Designing a minibinder against a Colletotrichum protein

Target, a fungal N-terminal domain-containing protein from Colletotrichum: MTDPLSIATGLIALIQVTAQATIYLKDVNDGGKERTKMRDELRSLTCLLEMIHDRVEEQREPENEDGLNPAAMAYLSGPDGPLERMKVTMEEIVSKLAPQAGFRRLAQPFKWPFEKKDALELFGAMERLKSHFTLVLQNDLL

Starting binder, 66 residues: NEEIRRQIYRLLRLLRRLKKYKKEEPEEYEGIDIEVLEEYLEELAEDYPEEYAEAKAEAEEEEEEE

The predicted pose of the binder on its target:
């Protein structure tokens, strides 16, 4: 039974960690097409989270009918729901990108930290998350 | 690009709301780090200066209507 404020603050936390991953990714100077794809996916996810957050903020206004319906709210916040899976996925990405944080002052370029197989698994997870968030936004608009 | 402009616009709105909410409900938003989002916005503004300018103008018009 997740209330709109808890979902709103959870969404903000996810937007922050996704933005942090995007910031760290900018320091990576190799990885080629995989780096470009991760940046684009992170940006897309950030946009979707921002849109969902706007809907949740509208739910907090009693005169506004544009908020998310209760089923969408429950779907998002379930224990195996998209928000929890997003958190797990982003924490994995940040953990791989952030290990050089103590060496930022050394001015060394950061390397792409993902094995090809692991990057493909992360891209698959991000694609599924985009689908879930898009469905939430479409159902709410109906 | 229109998608980038909209993203920057939403980020500006989010930052405005967060600054207000942290002032009004500091304990509810204590874990929220506005500086990360401001850094992200600065990077978008460097990469997309025209989209940033348009989004900022749109966000300022919305503030005046409130």
């Amino acid at each position: 039974m997740t209330d709109p404020l808890s979902i709103a603050t959870g969404l903000i936390a996810l937007i922050q960690v996704t933005a942090q991953a995007t910031i760290y990714l900018k320091d990576v100077n190799d990885g080629g097409k995989e780096r470009t794809k991760m940046r684009d996916e992170l940006r897309s996810l950030t946009c979707l989270l921002e849109m969902i957050h706007d809907r949740v903020e509208e739910q907090r206004e009693p005169e506004n009918e544009d908020g998310l319906n209760p089923a969408a709210m429950a779907y998002l916040s379930g224990p195996d729901g998209p928000l929890e899976r997003m958190k797990v996925t982003m924490e994995e990405i940040v953990s791989k990108l952030a290990p050089q944080a103590g060496f930022r002052r050394l001015a060394q370029p950061f390397k792409w930290p993902f094995e090809k197989k692991d990057a493909l698994e992360l891209f698959g997870a991000m694609e599924r998350l985009k689908s879930h968030f898009t469905l939430v936004l479409q159902n709410d608009l109906l | 690009n229109e998608e980038i402009r909209r993203q920057i616009y939403r980020l500006l709105r989010l930052l405005r709301r967060l600054k207000k909410y942290k002032k009004e409900e500091p304990e509810e938003y204590e874990g929220i780090d506005i500086e990360v989002l401001e850094e992200y916005l600065e990077e978008l503004a460097e990469d997309y200066p025209e989209e940033y300018a348009e989004a900022k103008a749109e966000a300022e018009e919305e503030e005046e209507e409130e």

The site is a helical surface of the target, with nonpolar I12, I15, A19 and I23, acidic E50, D54 and E57, and basic K26, R39, R43 and R60. The binder meets it with its first two helices and adjoining loops. Every structure and outcome here is computed, and none is measured. Each round makes substitutions in the template, the best binder so far.

1. Binder L37, in helix 2, rests against target I15 and Q16. What does L37E do? Result: A predicted loss. Glutamate hydrogen-bonds to the backbone of target Q16 but leaves I15, and a charge probably replaces that nonpolar contact poorly.

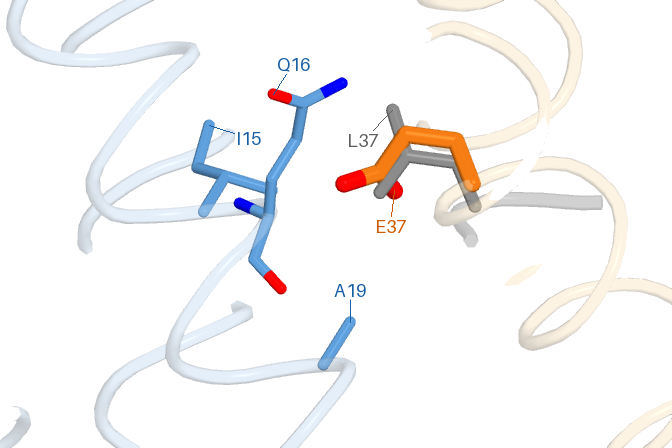
L37E with target I15, Q16 and A19; in close-ups, old side chains are gray, new ones orange and target residues blue. The close-ups each come from a single predicted structure, whose polar contacts are dashed; some don't hold up in repeat predictions, and the text doesn't count them.

2. In binder helix 2, Y40 touches target A19 and T22, E43 touches I23 and K26, and L44 grazes R43. How do Y40F, E43I and L44Y fare together? Result: The prediction hardly moves. F40 adds target T46 and I43 adds T22, apparently to little net effect, while Y44 stays peripheral.

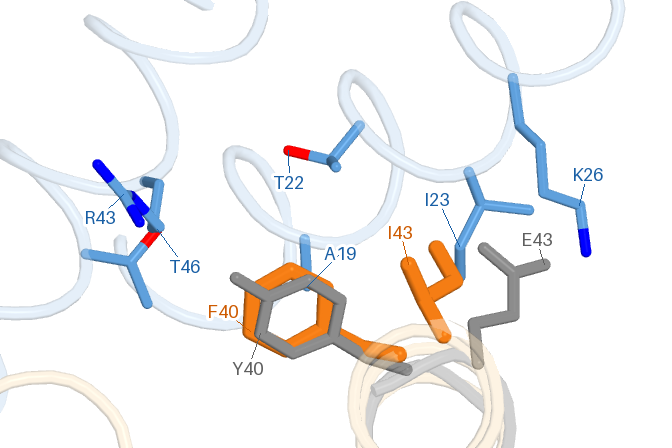
Y40F and E43I with target A19, T22, I23, K26, R43 and T46.

3. Binder R13, in helix 1, forms a salt bridge with target D54. What follows from R13Q? Result: No predicted change. Glutamine makes no lasting contact, so the bridge seems dispensable, perhaps because binder R10 and R17 also pair with D54.

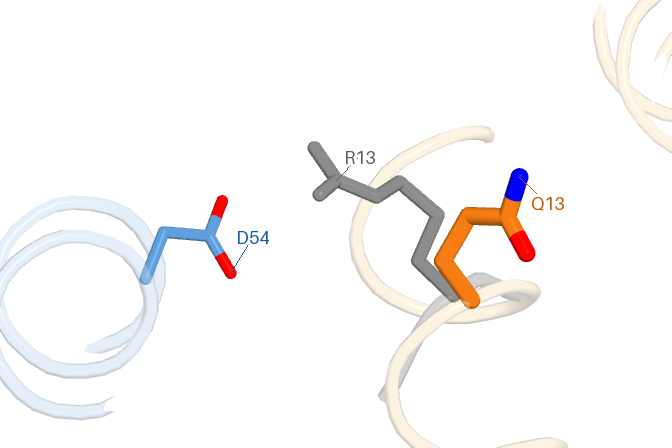
R13Q with target D54.

4. Binder R13 pairs with target D54, Y40 touches A19 and T22, and loop residue Y29 touches T9 and hydrogen-bonds to R60. What about R13N, Y29Q and Y40F? Result: The calculation is indifferent. N13 and Q29 disengage, while F40 adds target R43 and T46. New contacts from binder L11 and L14 to target E50 may offset the losses.

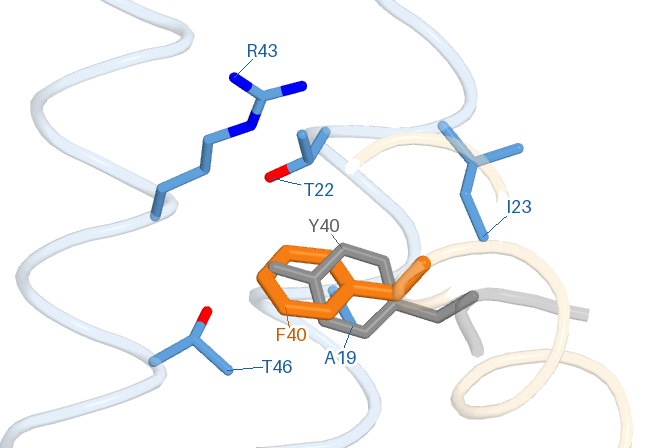
Y40F with target A19, T22, I23, R43 and T46.

5. Along binder helix 1, Q7 touches target C47, L18 touches I12, and Y21 hydrogen-bonds to E57. How do Q7H, L18Q and Y21S compare? Result: They are disfavored by the calculation. H7 adds target T46, but Q18 only brushes I12 and S21 loses hold. Binder Y29 and L37 also shed contacts, so a generally looser fit may be responsible.

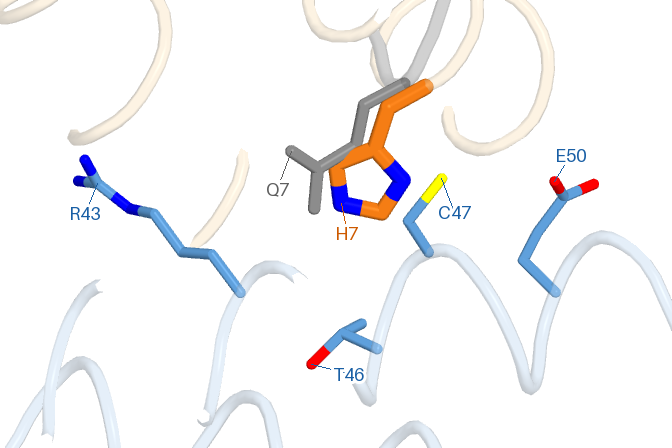
Q7H with target R43, T46, C47 and E50.

6. Binder L14, in helix 1, meets target I15, while Y21 and Y29 hydrogen-bond to E57 and R60, respectively. What happens with L14H, Y21F and Y29I? Result: A large predicted loss, with no reliable placement of the binder. Adding polarity beside target I15 or removing both hydroxyls could be at fault, but there are no dependable contacts to tell.

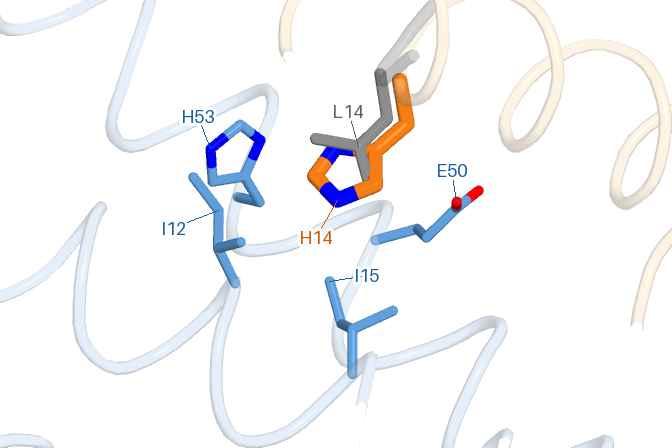
L14H with target I12, I15, E50 and H53.

7. Binder E43 lies against target I23 and K26. What does E43D, shorter by one carbon, do? Result: A predicted gain, and the new template. Aspartate forms salt bridges with target K26, R39 and R43, and binder D47 now pairs with R39. Since the charge is unchanged, the likely advantage is better placement of the carboxylate in this basic patch.

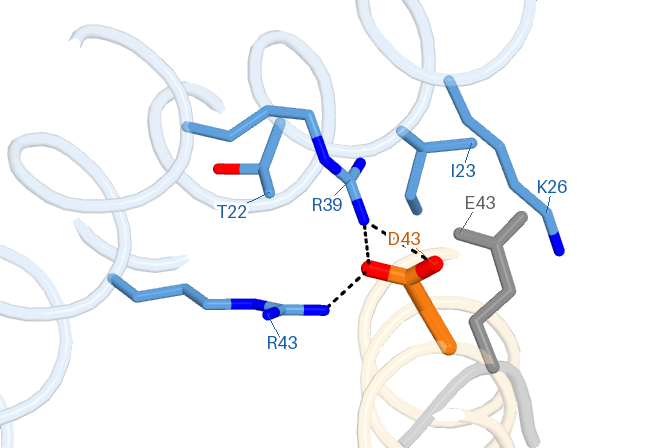
E43D with target T22, I23, K26, R39 and R43.

8. Binder loop residue I32 touches target I12, V36 in helix 2 touches Q16 and Q20, and D43 pairs with the basic patch. How do I32V, V36T and D43R fare? Result: The calculation strongly disfavors them. V32 keeps target I12, but T36 loses Q16. The new arginine finds target D27 and I23, abandoning the aspartate's bridges. Charge reversal is the likeliest cause, though it is not tested alone.

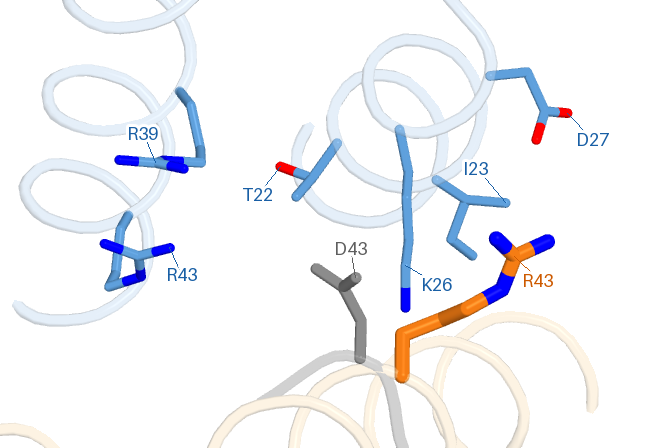
D43R with target T22, I23, K26, D27, R39 and R43.

9. Binder L14 touches target I15, loop residue E28 touches L5, and L44 touches R43. What comes of L14F, E28R and L44F? Result: The set is favored by the calculation and becomes the template. F14 spans target I15, E50 and H53; R28 bridges to E57 despite lying near positive R60; F44 stays on R43. The broader ring at 14 and the new charge pair may both help, but their shares are unknown.

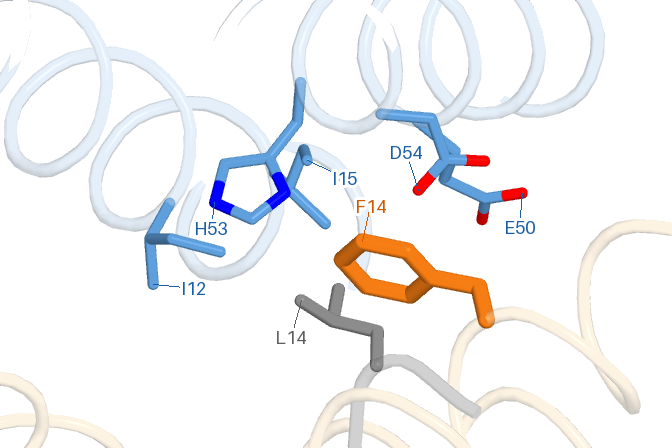
L14F with target I12, I15, E50, H53 and D54.

10. Binder D33, in the loop, hydrogen-bonds through its backbone to target Q16. What is the effect of D33P? Result: Predicted binding is about the same. Proline keeps the bond, which suggests that the side chain matters little.

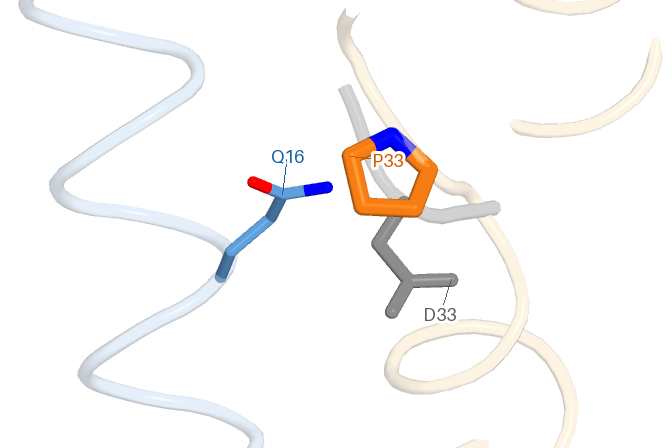
D33P with target Q16.

11. Binder E39, in helix 2, leans on target I23. What does the charge reversal E39K do? Result: The prediction holds level. Lysine only skims I23, so neither that contact nor the charge appears important.

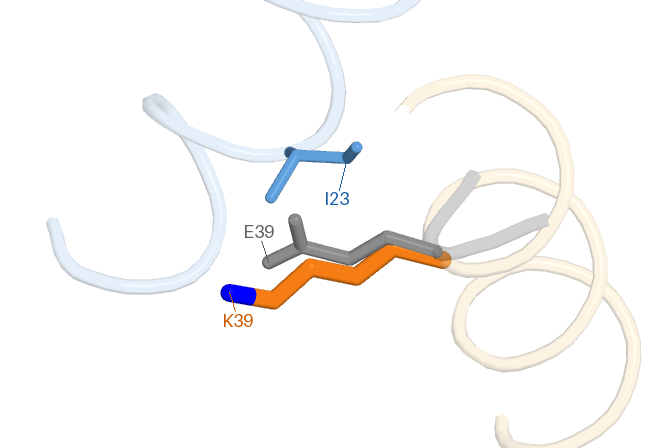
E39K with target I23.

12. Binder E3, in helix 1, grazes target S44; in helix 2, Y40 covers A19, T22, I23, R43 and T46, and E46 pairs with K26. What about E3H, Y40F and E46N? Result: Neither a predicted gain nor a loss. F40 keeps the tyrosine's contacts, while H3 and N46 make no stable ones. New bridges from binder R10 to target E50 and D54 may compensate.

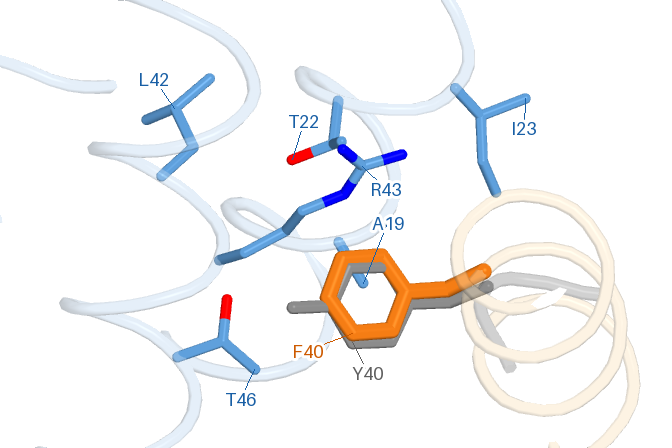
Y40F with target A19, T22, I23, L42, R43 and T46.

13. Binder R10, in helix 1, touches target C47 and M51, D33 bonds to Q16, and E65 in helix 3 has no regular partner. How do R10Q, D33P and E65A fare? Result: They bring a predicted gain and are carried forward. Q10 adds target E50 and a hydrogen bond to D54, and binder Y29 settles against H53 and E57. P33 keeps its backbone bond and A65 stays uninvolved. As D33P alone is neutral, Q10 is a plausible but unproven source.

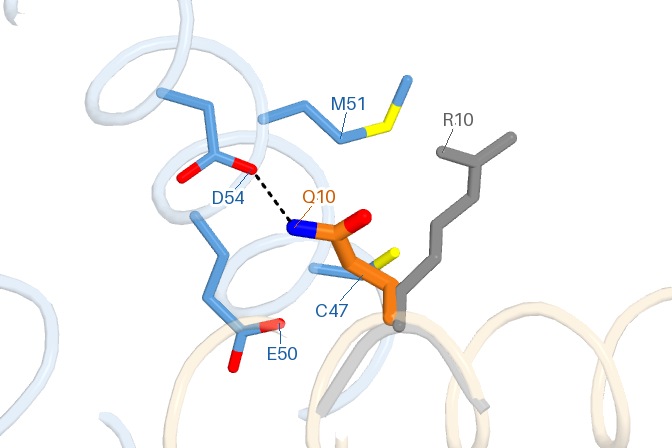
R10Q with target C47, E50, M51 and D54.

14. Binder F14 contacts target I12, I15, E50 and H53, L18 grazes I12, and Y40 reaches from A19 to R43 and T46. What follows from F14Y, L18V and Y40F? Result: The calculation disfavors the combination. Y14 hydrogen-bonds to target H53 but leaves both isoleucines, V18 makes no lasting contact, and F40 loses R43 and T46. The added hydroxyl may draw ring 14 away from nonpolar partners, though the other substitutions could contribute.

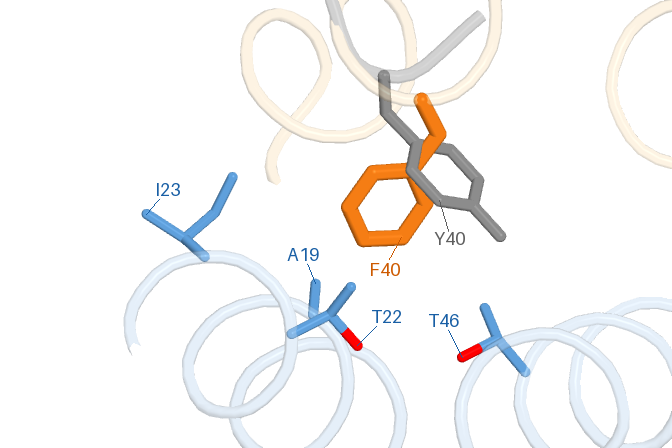
Y40F with target A19, T22, I23 and T46, the old binder laid onto the new pose.

15. Binder E39 still lies against target I23. What does E39A do? Result: No appreciable predicted change. Alanine scarcely reaches I23, which, like the lysine result, suggests a tolerant position.

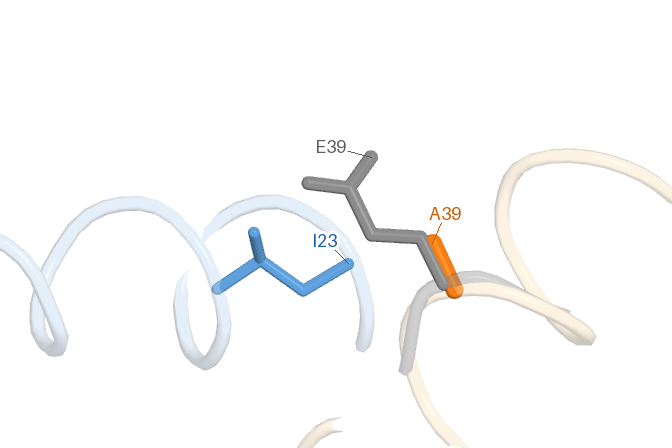
E39A with target I23.

16. Binder Q7 touches target C47, L11 in helix 1 touches E50, and R28 meets L5 and R60 while bridging to E57. How do Q7W, L11R and R28W compare? Result: The predicted loss is large. W7 adds target R43 and S44, and R11 bridges to E50, but W28 retains only L5, and binder Y29 comes off H53 and E57. The extra bulk may unseat the binder, and losing the loop's salt bridge could add to the cost.

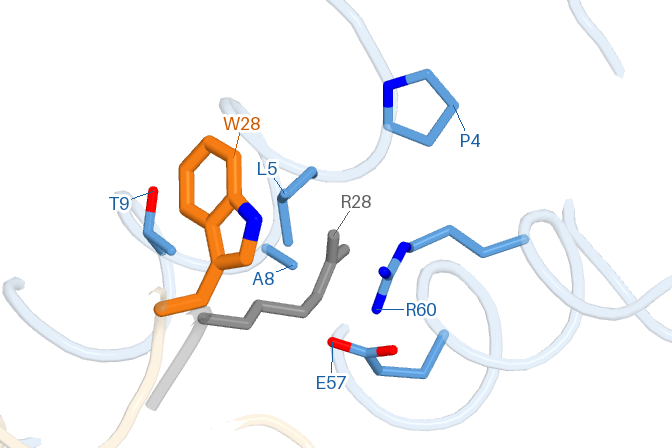
R28W with target P4, L5, A8, T9, E57 and R60.

The best design comes from round 13 and carries R10Q, L14F, E28R, D33P, E43D, L44F and E65A. It is predicted to be far better than the start, with a confidently modelled interface.

Final binder: NEEIRRQIYQLLRFLRRLKKYKKEEPERYEGIPIEVLEEYLEDFAEDYPEEYAEAKAEAEEEEEAE

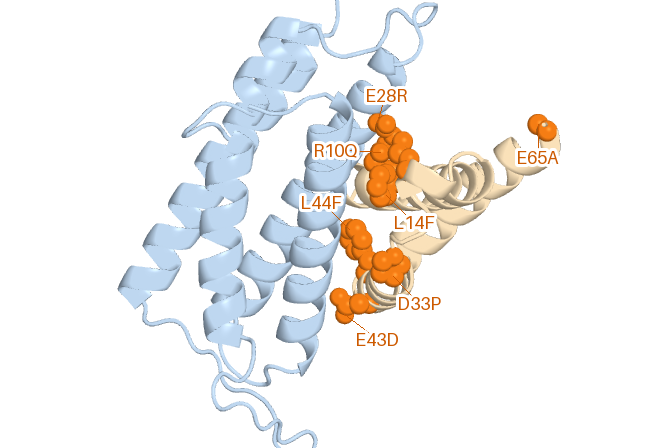
The final complex, with the target pale blue, the binder pale orange and side chains that differ from the start as orange spheres.

The predictions favor nonpolar cover for target I12 and I15, supplied by binder F14, I32 and L37, and an aromatic ring at binder 40 over target A19, T22 and I23. They favor acid facing target K26, R39 and R43, with aspartate at binder 43 the clearest single improvement. Along target E50 to E57, the favored design offers Q10, R17, R28 and Y29 as hydrogen-bond and charge partners, though none is tested alone. Binder positions 13, 33 and 39 tolerate the substitutions tried.

The calculation argues against glutamate at binder 37. Less certainly, because these come in groups, it also disfavors polar rings at 14, arginine at 43, smaller or more polar residues at 18 and 21, and added bulk at 7, 11 and 28.